# Mutating a minibinder against an Alistipes UPF0102 protein

The target is the UPF0102 protein DWW79_12290 from Alistipes: MSSIRIGQRGEEIAARFLLSEGFDLLHRNWRSGRYELDIVARKEGVLHIVEVKSRKADGLTAPEEAMTRKKFNALFRAAQQYVALYRIDADTQFDLIAVDLLPDSTHRLRYIPNAMVPRW

The starting minibinder is: MTRERQKEVLRKMREAIENGEDSPEFRINFKEDDDVTDEEVYQFWLGILRLQGIFYRARKKRLARAAQ

In silico complex, binder last:
């Protein structure tokens, strides 16, 4: 499975998970110029900017990737643009969904609310 | 972006909200070698997004009252 198809599969899994948890999905793969957001959802009056990280895994470990300031700035600028464009009147929260695609075509999903903590 | 500039940006956004003005636009950039911590960068951006939400809530209330 190519890296593009891995990402698409992971985002599909994440979207289904969010729906099952009662989220209202506002956008998937939102793009505005150079700005991109994986999933934008809303639940209980809070806007969730959900980043989806997908990988092929054998189930052994899930390595952490460091967020550079460049990637961090890009994410927040995209969120800022989204909020301005749609005049969002809700507080914004940043979440992470990590998806491991296993060799047997199953998956493992971790939902990490408020994932944008200081060391990011 | 310096701590002083961060404070100025947040102050100007709060003033715009209080005065019922349009939201000001700022260039926000943090270079890898800026003398700020990652937590400071994170908290600043969360502050920006929080103020934007407050701005649009206040704007919505004004427009609704004006339509009555």
């Amino acid at each position: 499975m190519s890296s593009i198809r891995i990402g698409q599969r992971g985002e599909e899994i994440a979207a289904r998970f969010l729906l099952s948890e009662g989220f209202d999905l506002l956008h998937r793969n939102w793009r505005s110029g150079r700005y991109e957001l994986d999933i934008v959802a809303r639940k209980e009056g809070v806007l969730h900017i959900v980043e989806v990280k997908s990988r092929k895994a054998d189930g052994l470990t899930a390595p952490e990737e460091a967020m550079t300031r460049k990637k961090f700035n890009a994410l927040f600028r995209a969120a800022q643009q989204y909020v301005a464009l749609y005049r969002i009147d809700a507080d914004t929260q940043f979440d992470l969904i990590a998806v491991d695609l296993l060799p047997d075509s199953t998956h493992r999903l971790r939902y990490i609310p408020n994932a944008m903590v200081p060391r990011w | 972006m310096t701590r002083e500039r961060q404070k100025e940006v947040l102050r100007k956004m709060r003033e715009a909200i209080e005065n019922g003005e349009d939201s000001p636009e700022f260039r926000i950039n943090f270079k890898e070698d800026d003398d700020v911590t990652d937590e400071e960068v994170y908290q600043f951006w969360l502050g920006i997004l929080r103020l934007q939400g407050i701005f649009y809530r206040a704007r919505k209330k004004r427009l609704a009252r004006a339509a009555q």

All structures and binding effects described here are computer predictions rather than laboratory measurements.

After S23E, does the binder hold the target more or less avidly? Far more avidly, according to the prediction. The original loop serine has no consistent contact with the target, and the glutamate only grazes the target's A84, so the contacts do not explain a gain this large. This design becomes the incumbent, the best so far and the one on which further mutations are made.

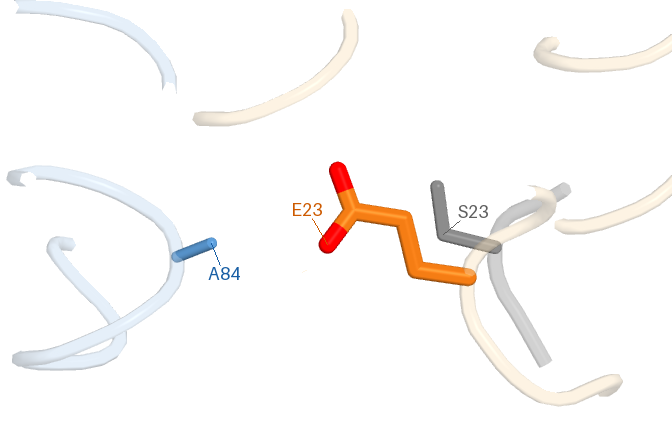
S23E beside the target's A84, with the old side chain in gray, the new one in orange and the target in blue. Each close-up shows one of several predicted models, with close polar atoms joined by dashes; the text counts only contacts that most of the models share.

True or false: with F30P and G53A, the binder no longer binds as well as the incumbent? True, predicted binding is far weaker. In the incumbent's loop, F30 rests against the target's R69 and N73, and its backbone hydrogen bonds to N73. G53, in the second helix, brushes the target's I88, D89 and A90. The variant cannot be placed reliably. Proline may distort the loop, or alanine may crowd a tight spot, but the two effects cannot be separated. Neither mutation is kept.

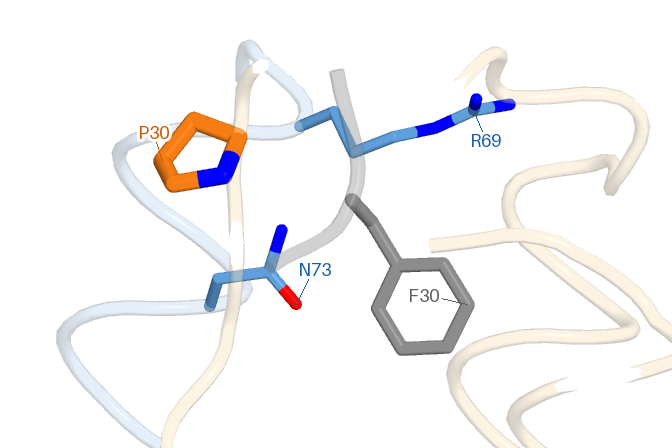
F30P overlaid on the earlier design's pose, with the target's R69 and N73.

What do D38I and R50A mean for binding? A large predicted reduction, so the incumbent stays. Both original residues form salt bridges from the second helix, D38 to the target's R69 and R50 to its D91. Uncharged replacements cannot make these pairs, which may be why no convincing bound arrangement emerges.

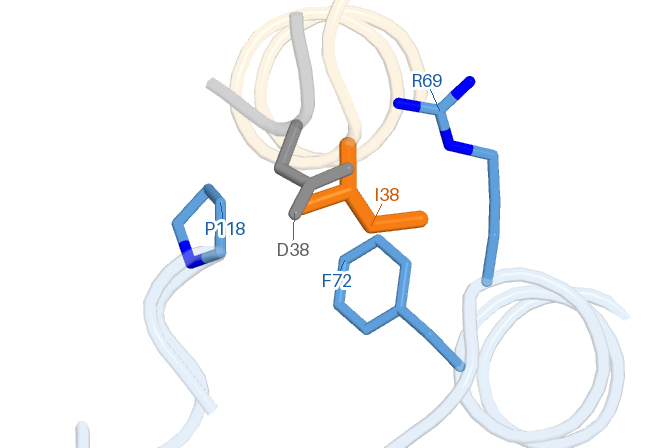
D38I overlaid on the earlier design's pose, with the target's R69, F72 and P118.

Is D38T on its own bad news for binding? Yes, predicted binding suffers badly, and the mutation is dropped. The salt bridge to the target's R69 gives way to threonine packing against its N73. The binder shifts, its F30 and V41 lose their packing against R69, and F30 loses its backbone hydrogen bond to N73. This suggests that the aspartate's charge helps position a whole section of the interface.

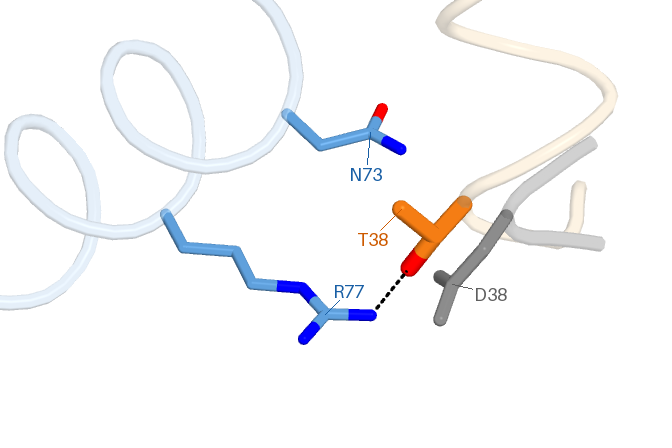
D38T with the old binder overlaid on the new pose, beside the target's N73 and R77.

Should we worry about Y56R? Yes, binding is predicted to worsen. From the second helix, Y56 lies across the target's V83, A84, R87 and D89. Arginine trades that packing for a hydrogen bond to the backbone of the target's I88. Other contacts come and go, with the binder's W45 and L49 losing their packing against the target's R77 and A79, respectively. A broad ring seems to suit this patch better than a flexible, charged chain, and tyrosine stays.

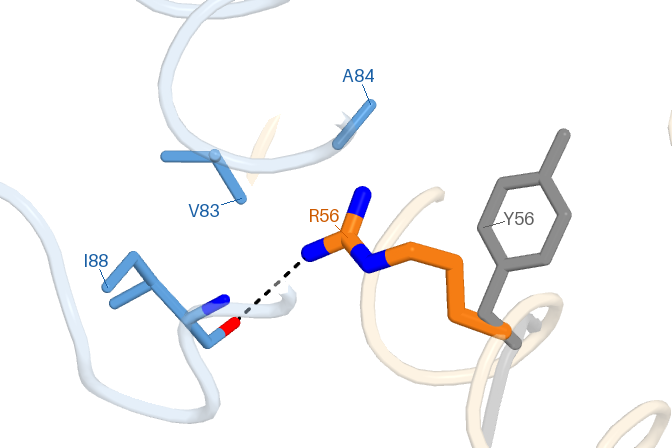
Y56R with the old binder overlaid on the new pose, beside the target's V83, A84 and I88.

Is L46M likely to make the binder stickier? Yes, it is predicted to be stickier. Leucine at this second-helix position only skims the target's F76, whereas methionine settles against both F76 and F94. Its longer, more flexible side chain probably reaches these aromatic rings more easily. Although the binder's Y42 loses a hydrogen bond to the backbone of the target's M116, this design becomes the incumbent.

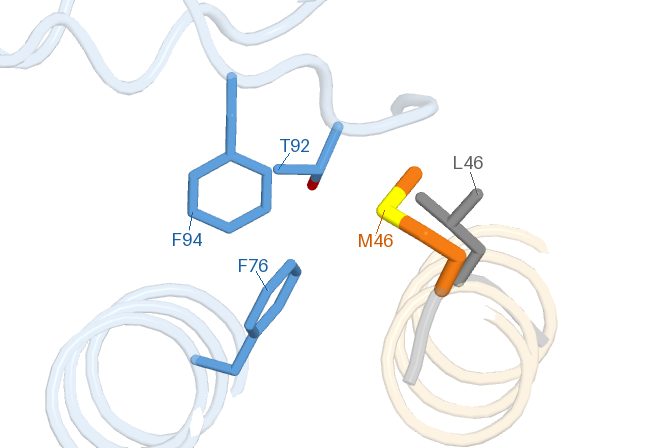
L46M with the target's F76, T92 and F94.

After P24L, is binding more or less avid? Far less avid, the prediction says, and no reliable pose is found. P24 sits in a loop without any lasting target contact, so contacts do not explain the loss. Its rigid ring may help shape the loop. The proline is retained.

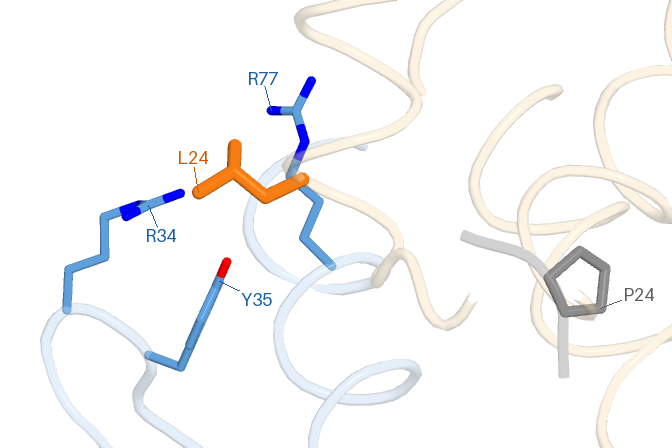
P24L overlaid on the earlier design's pose, with the target's R34, Y35 and R77.

True or false: with I28N and M46Y, the binder falls short of the incumbent? True, it is expected to bind far less well, and both mutations are discarded. The backbone of loop residue I28 hydrogen bonds to the target's R77, while M46 fits against its F76 and F94. The variant's placement is uncertain. Tyrosine could be too bulky where leucine and methionine both fit, though the polar asparagine could equally unsettle the loop.

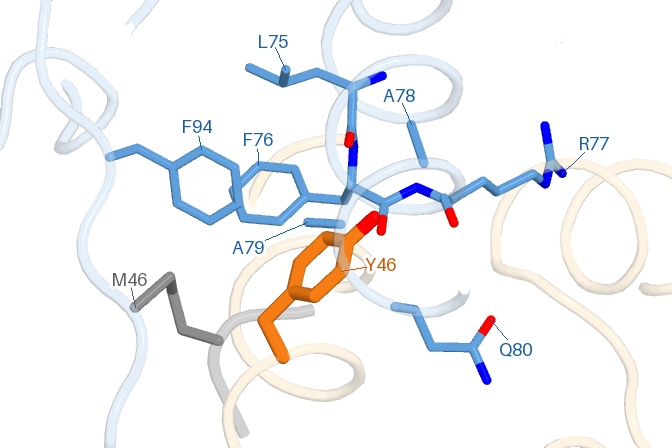
M46Y overlaid on the earlier design's pose, with target residues including F76, A79, Q80 and F94.

What is the binding consequence of E32A with D38V? Sharply reduced binding in the prediction, leaving the incumbent in place. Loop residue E32 makes a backbone hydrogen bond to the target's R69, the same arginine that pairs with D38. There is no trustworthy new pose to inspect. Losing the charge at position 38 is a plausible cause, given D38T, but E32A may contribute.

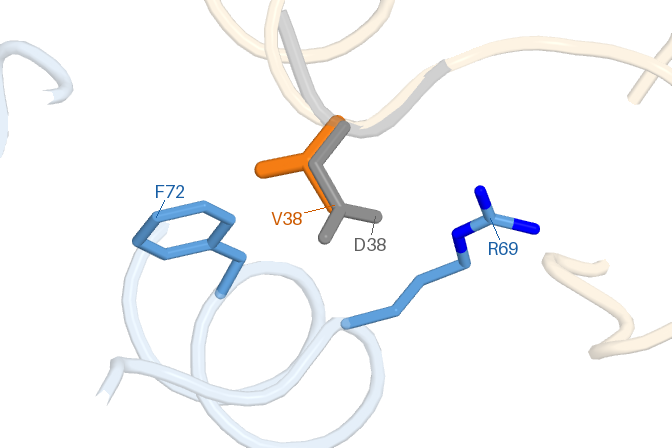
D38V overlaid on the earlier design's pose, with the target's R69 and F72.

Does Y56Q spell trouble for binding? Yes, computed binding falls steeply, so Y56 stays. Glutamine keeps none of the tyrosine's packing against the target's V83, A84, R87 and D89, and finds no stable partner. The binder moves, separating its F30 from the target's N73 and its W45 from the target's Q80. As with Y56R, the ring appears hard to replace.

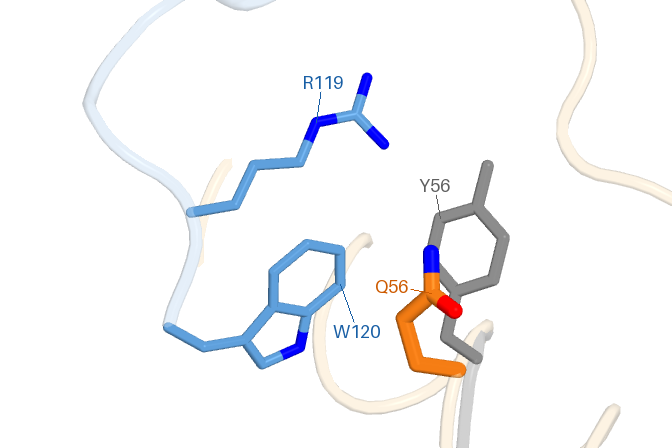
Y56Q with the old binder overlaid on the new pose, beside the target's R119 and W120.

Are D38L and K60Q cause for worry? Yes, binding is predicted to be much worse, and the pair is rejected. Leucine still touches the target's R69 but cannot pair with its charge. Farther along the second helix, glutamine gives up K60's salt bridge to the target's D89 and makes no lasting contact. Packing apparently cannot make up for the lost charge pairs, though each mutation's share is unknown.

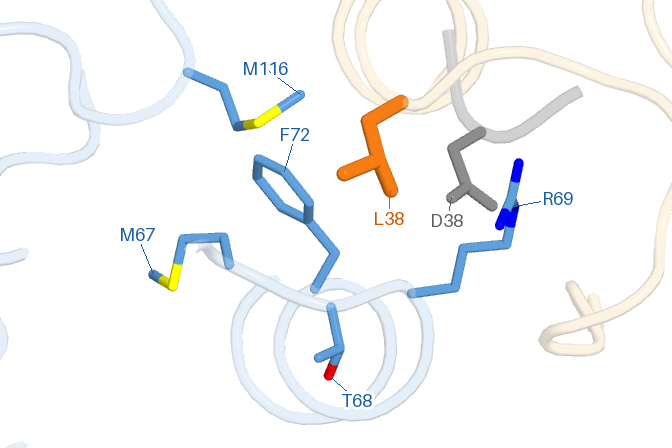
D38L with the target's M67, T68, R69, F72 and M116.

Are Q43R and I48V likely to make the binder stickier? Yes, modelled binding improves, and both join the incumbent. The contacts offer no explanation. Both positions lie in the second helix, where 43 has no consistent target partner before or after, and 48 only brushes the target's Q80 in either form.

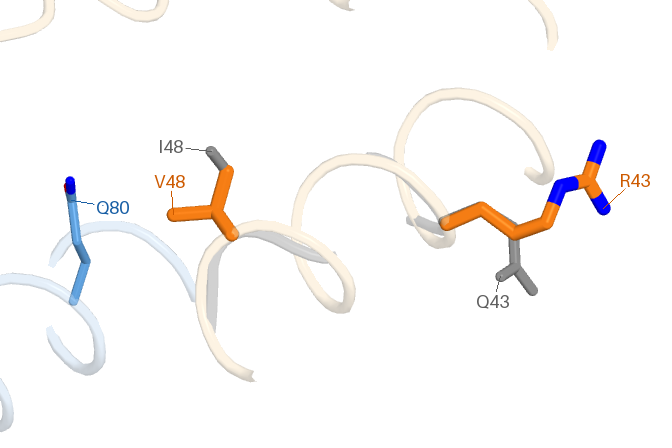
I48V and Q43R with the target's Q80.

After F26I and F30V, does the binder hold on more or less avidly? More avidly, by prediction, and both loop mutations are carried forward. Position 26 makes no sustained target contact in either design. V30 still rests against the target's N73 but lacks F30's backbone hydrogen bond to it and its packing against R69. Meanwhile, the binder's E32 and D34 replace K31 in making backbone hydrogen bonds to R69, and its E23 gains a salt bridge to the target's R87. The smaller side chains may let the loop settle differently, though neither can be credited alone.

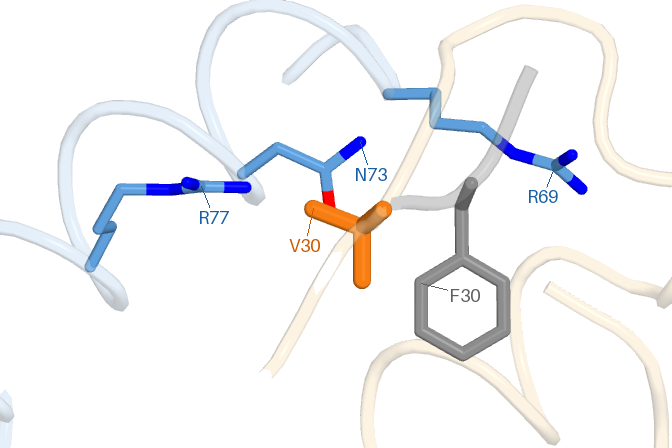
F30V with the target's R69, N73 and R77.

True or false: with V41A, the binder no longer matches the incumbent? True, predicted binding is much poorer, and valine stays. In the second helix, V41 leans against the target's R69. The alanine variant has no dependable pose, perhaps because a lone methyl group is too small to support that arginine.

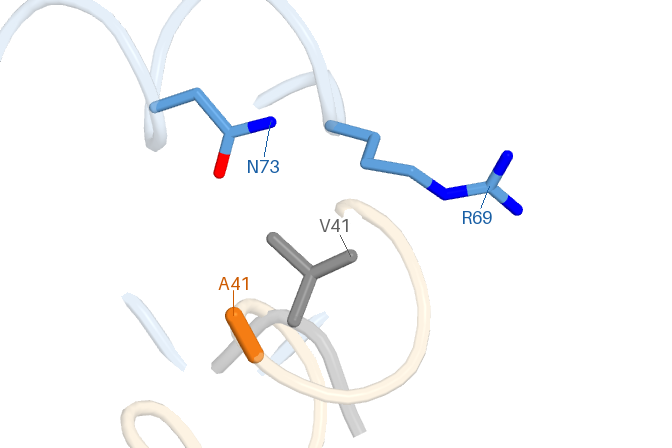
V41A with the target's R69 and N73.

What does D34W do to binding? It greatly reduces predicted binding and is not kept. Tryptophan preserves this loop position's backbone hydrogen bond to the target's R69. However, the binder's V41 switches from R69 to the target's F72, which the binder's Y42 now also touches. Adding bulk or removing a negative charge may disturb the arrangement around the arginine.

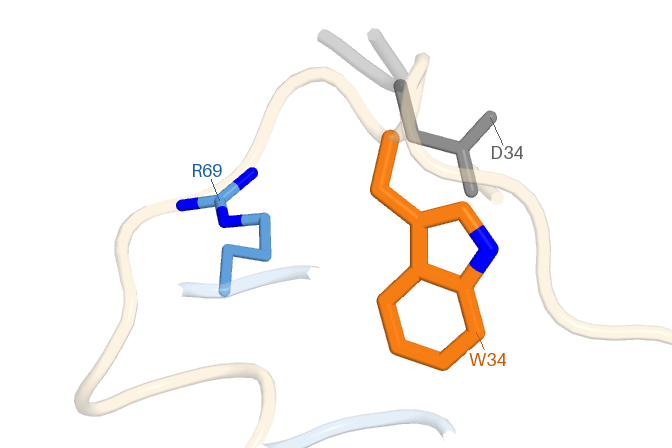
D34W with the target's R69.

Are R50A and R57L bad news for binding? Yes, predicted binding suffers heavily, and the incumbent stands. R50 forms a salt bridge with the target's D91, while R57, on the same helix, lies against the target's D89 and hydrogen bonds to its backbone. The variant cannot be positioned with confidence. Nonpolar side chains probably suit this acidic loop poorly, although neither mutation is tested alone.

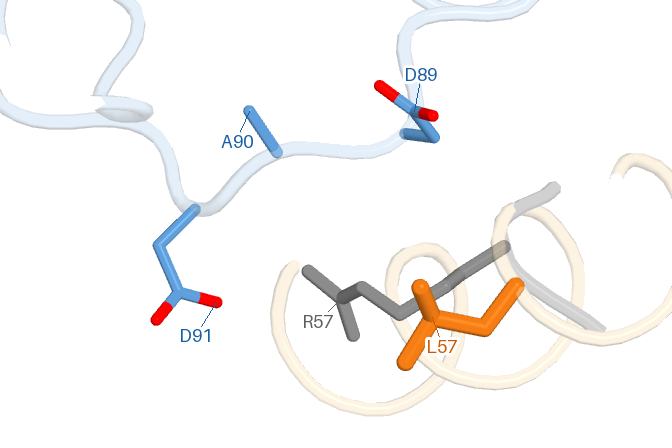
R57L overlaid on the earlier design's pose, with the target's D89, A90 and D91.

The best design overall carries S23E, F26I, F30V, Q43R, L46M and I48V. It has a confidently modelled interface and is predicted to bind far better than the starting binder. Its sequence is: MTRERQKEVLRKMREAIENGEDEPEIRINVKEDDDVTDEEVYRFWMGVLRLQGIFYRARKKRLARAAQ

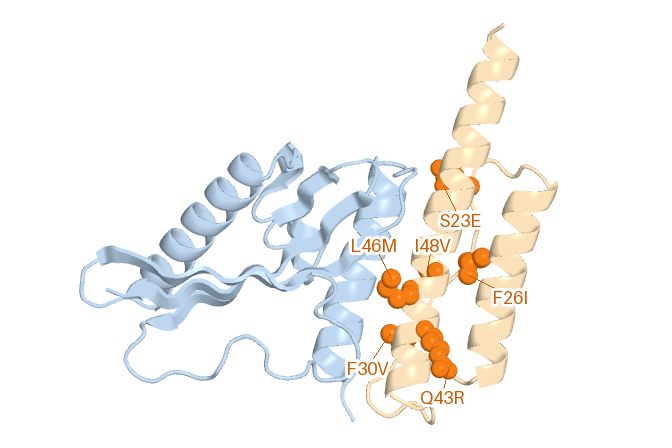
The whole final complex, with the target in pale blue, the binder in pale orange and side chains that differ from the start as orange spheres.

The predictions favor a hydrophobic center flanked by complementary charges. At the center, the binder's Y42, W45, M46 and L49 gather around the target's F76, with M46 and L49 also reaching its F94. Flexible methionine is preferred to leucine at 46. At 56, tyrosine covers the target's patch around V83 and outperforms both arginine and glutamine.

On one flank, the target's R69 is best served by the binder's aspartate at 38, valine at 41 and a loop offering backbone hydrogen bonds. On the other, the binder's positive R50, R57 and K60 meet the target's acidic D89 and D91. Glutamate is strongly favored at 23, where it ends up paired with the target's R87.

The predictions argue against removing the charge at 38, shrinking V41, giving up the ring at 56 or neutralizing the side chains facing the acidic loop. The binder's own loop also needs care: the smaller hydrophobic pair at 26 and 30 is favored, but leucine at 24 and tryptophan at 34 each carry a large predicted cost.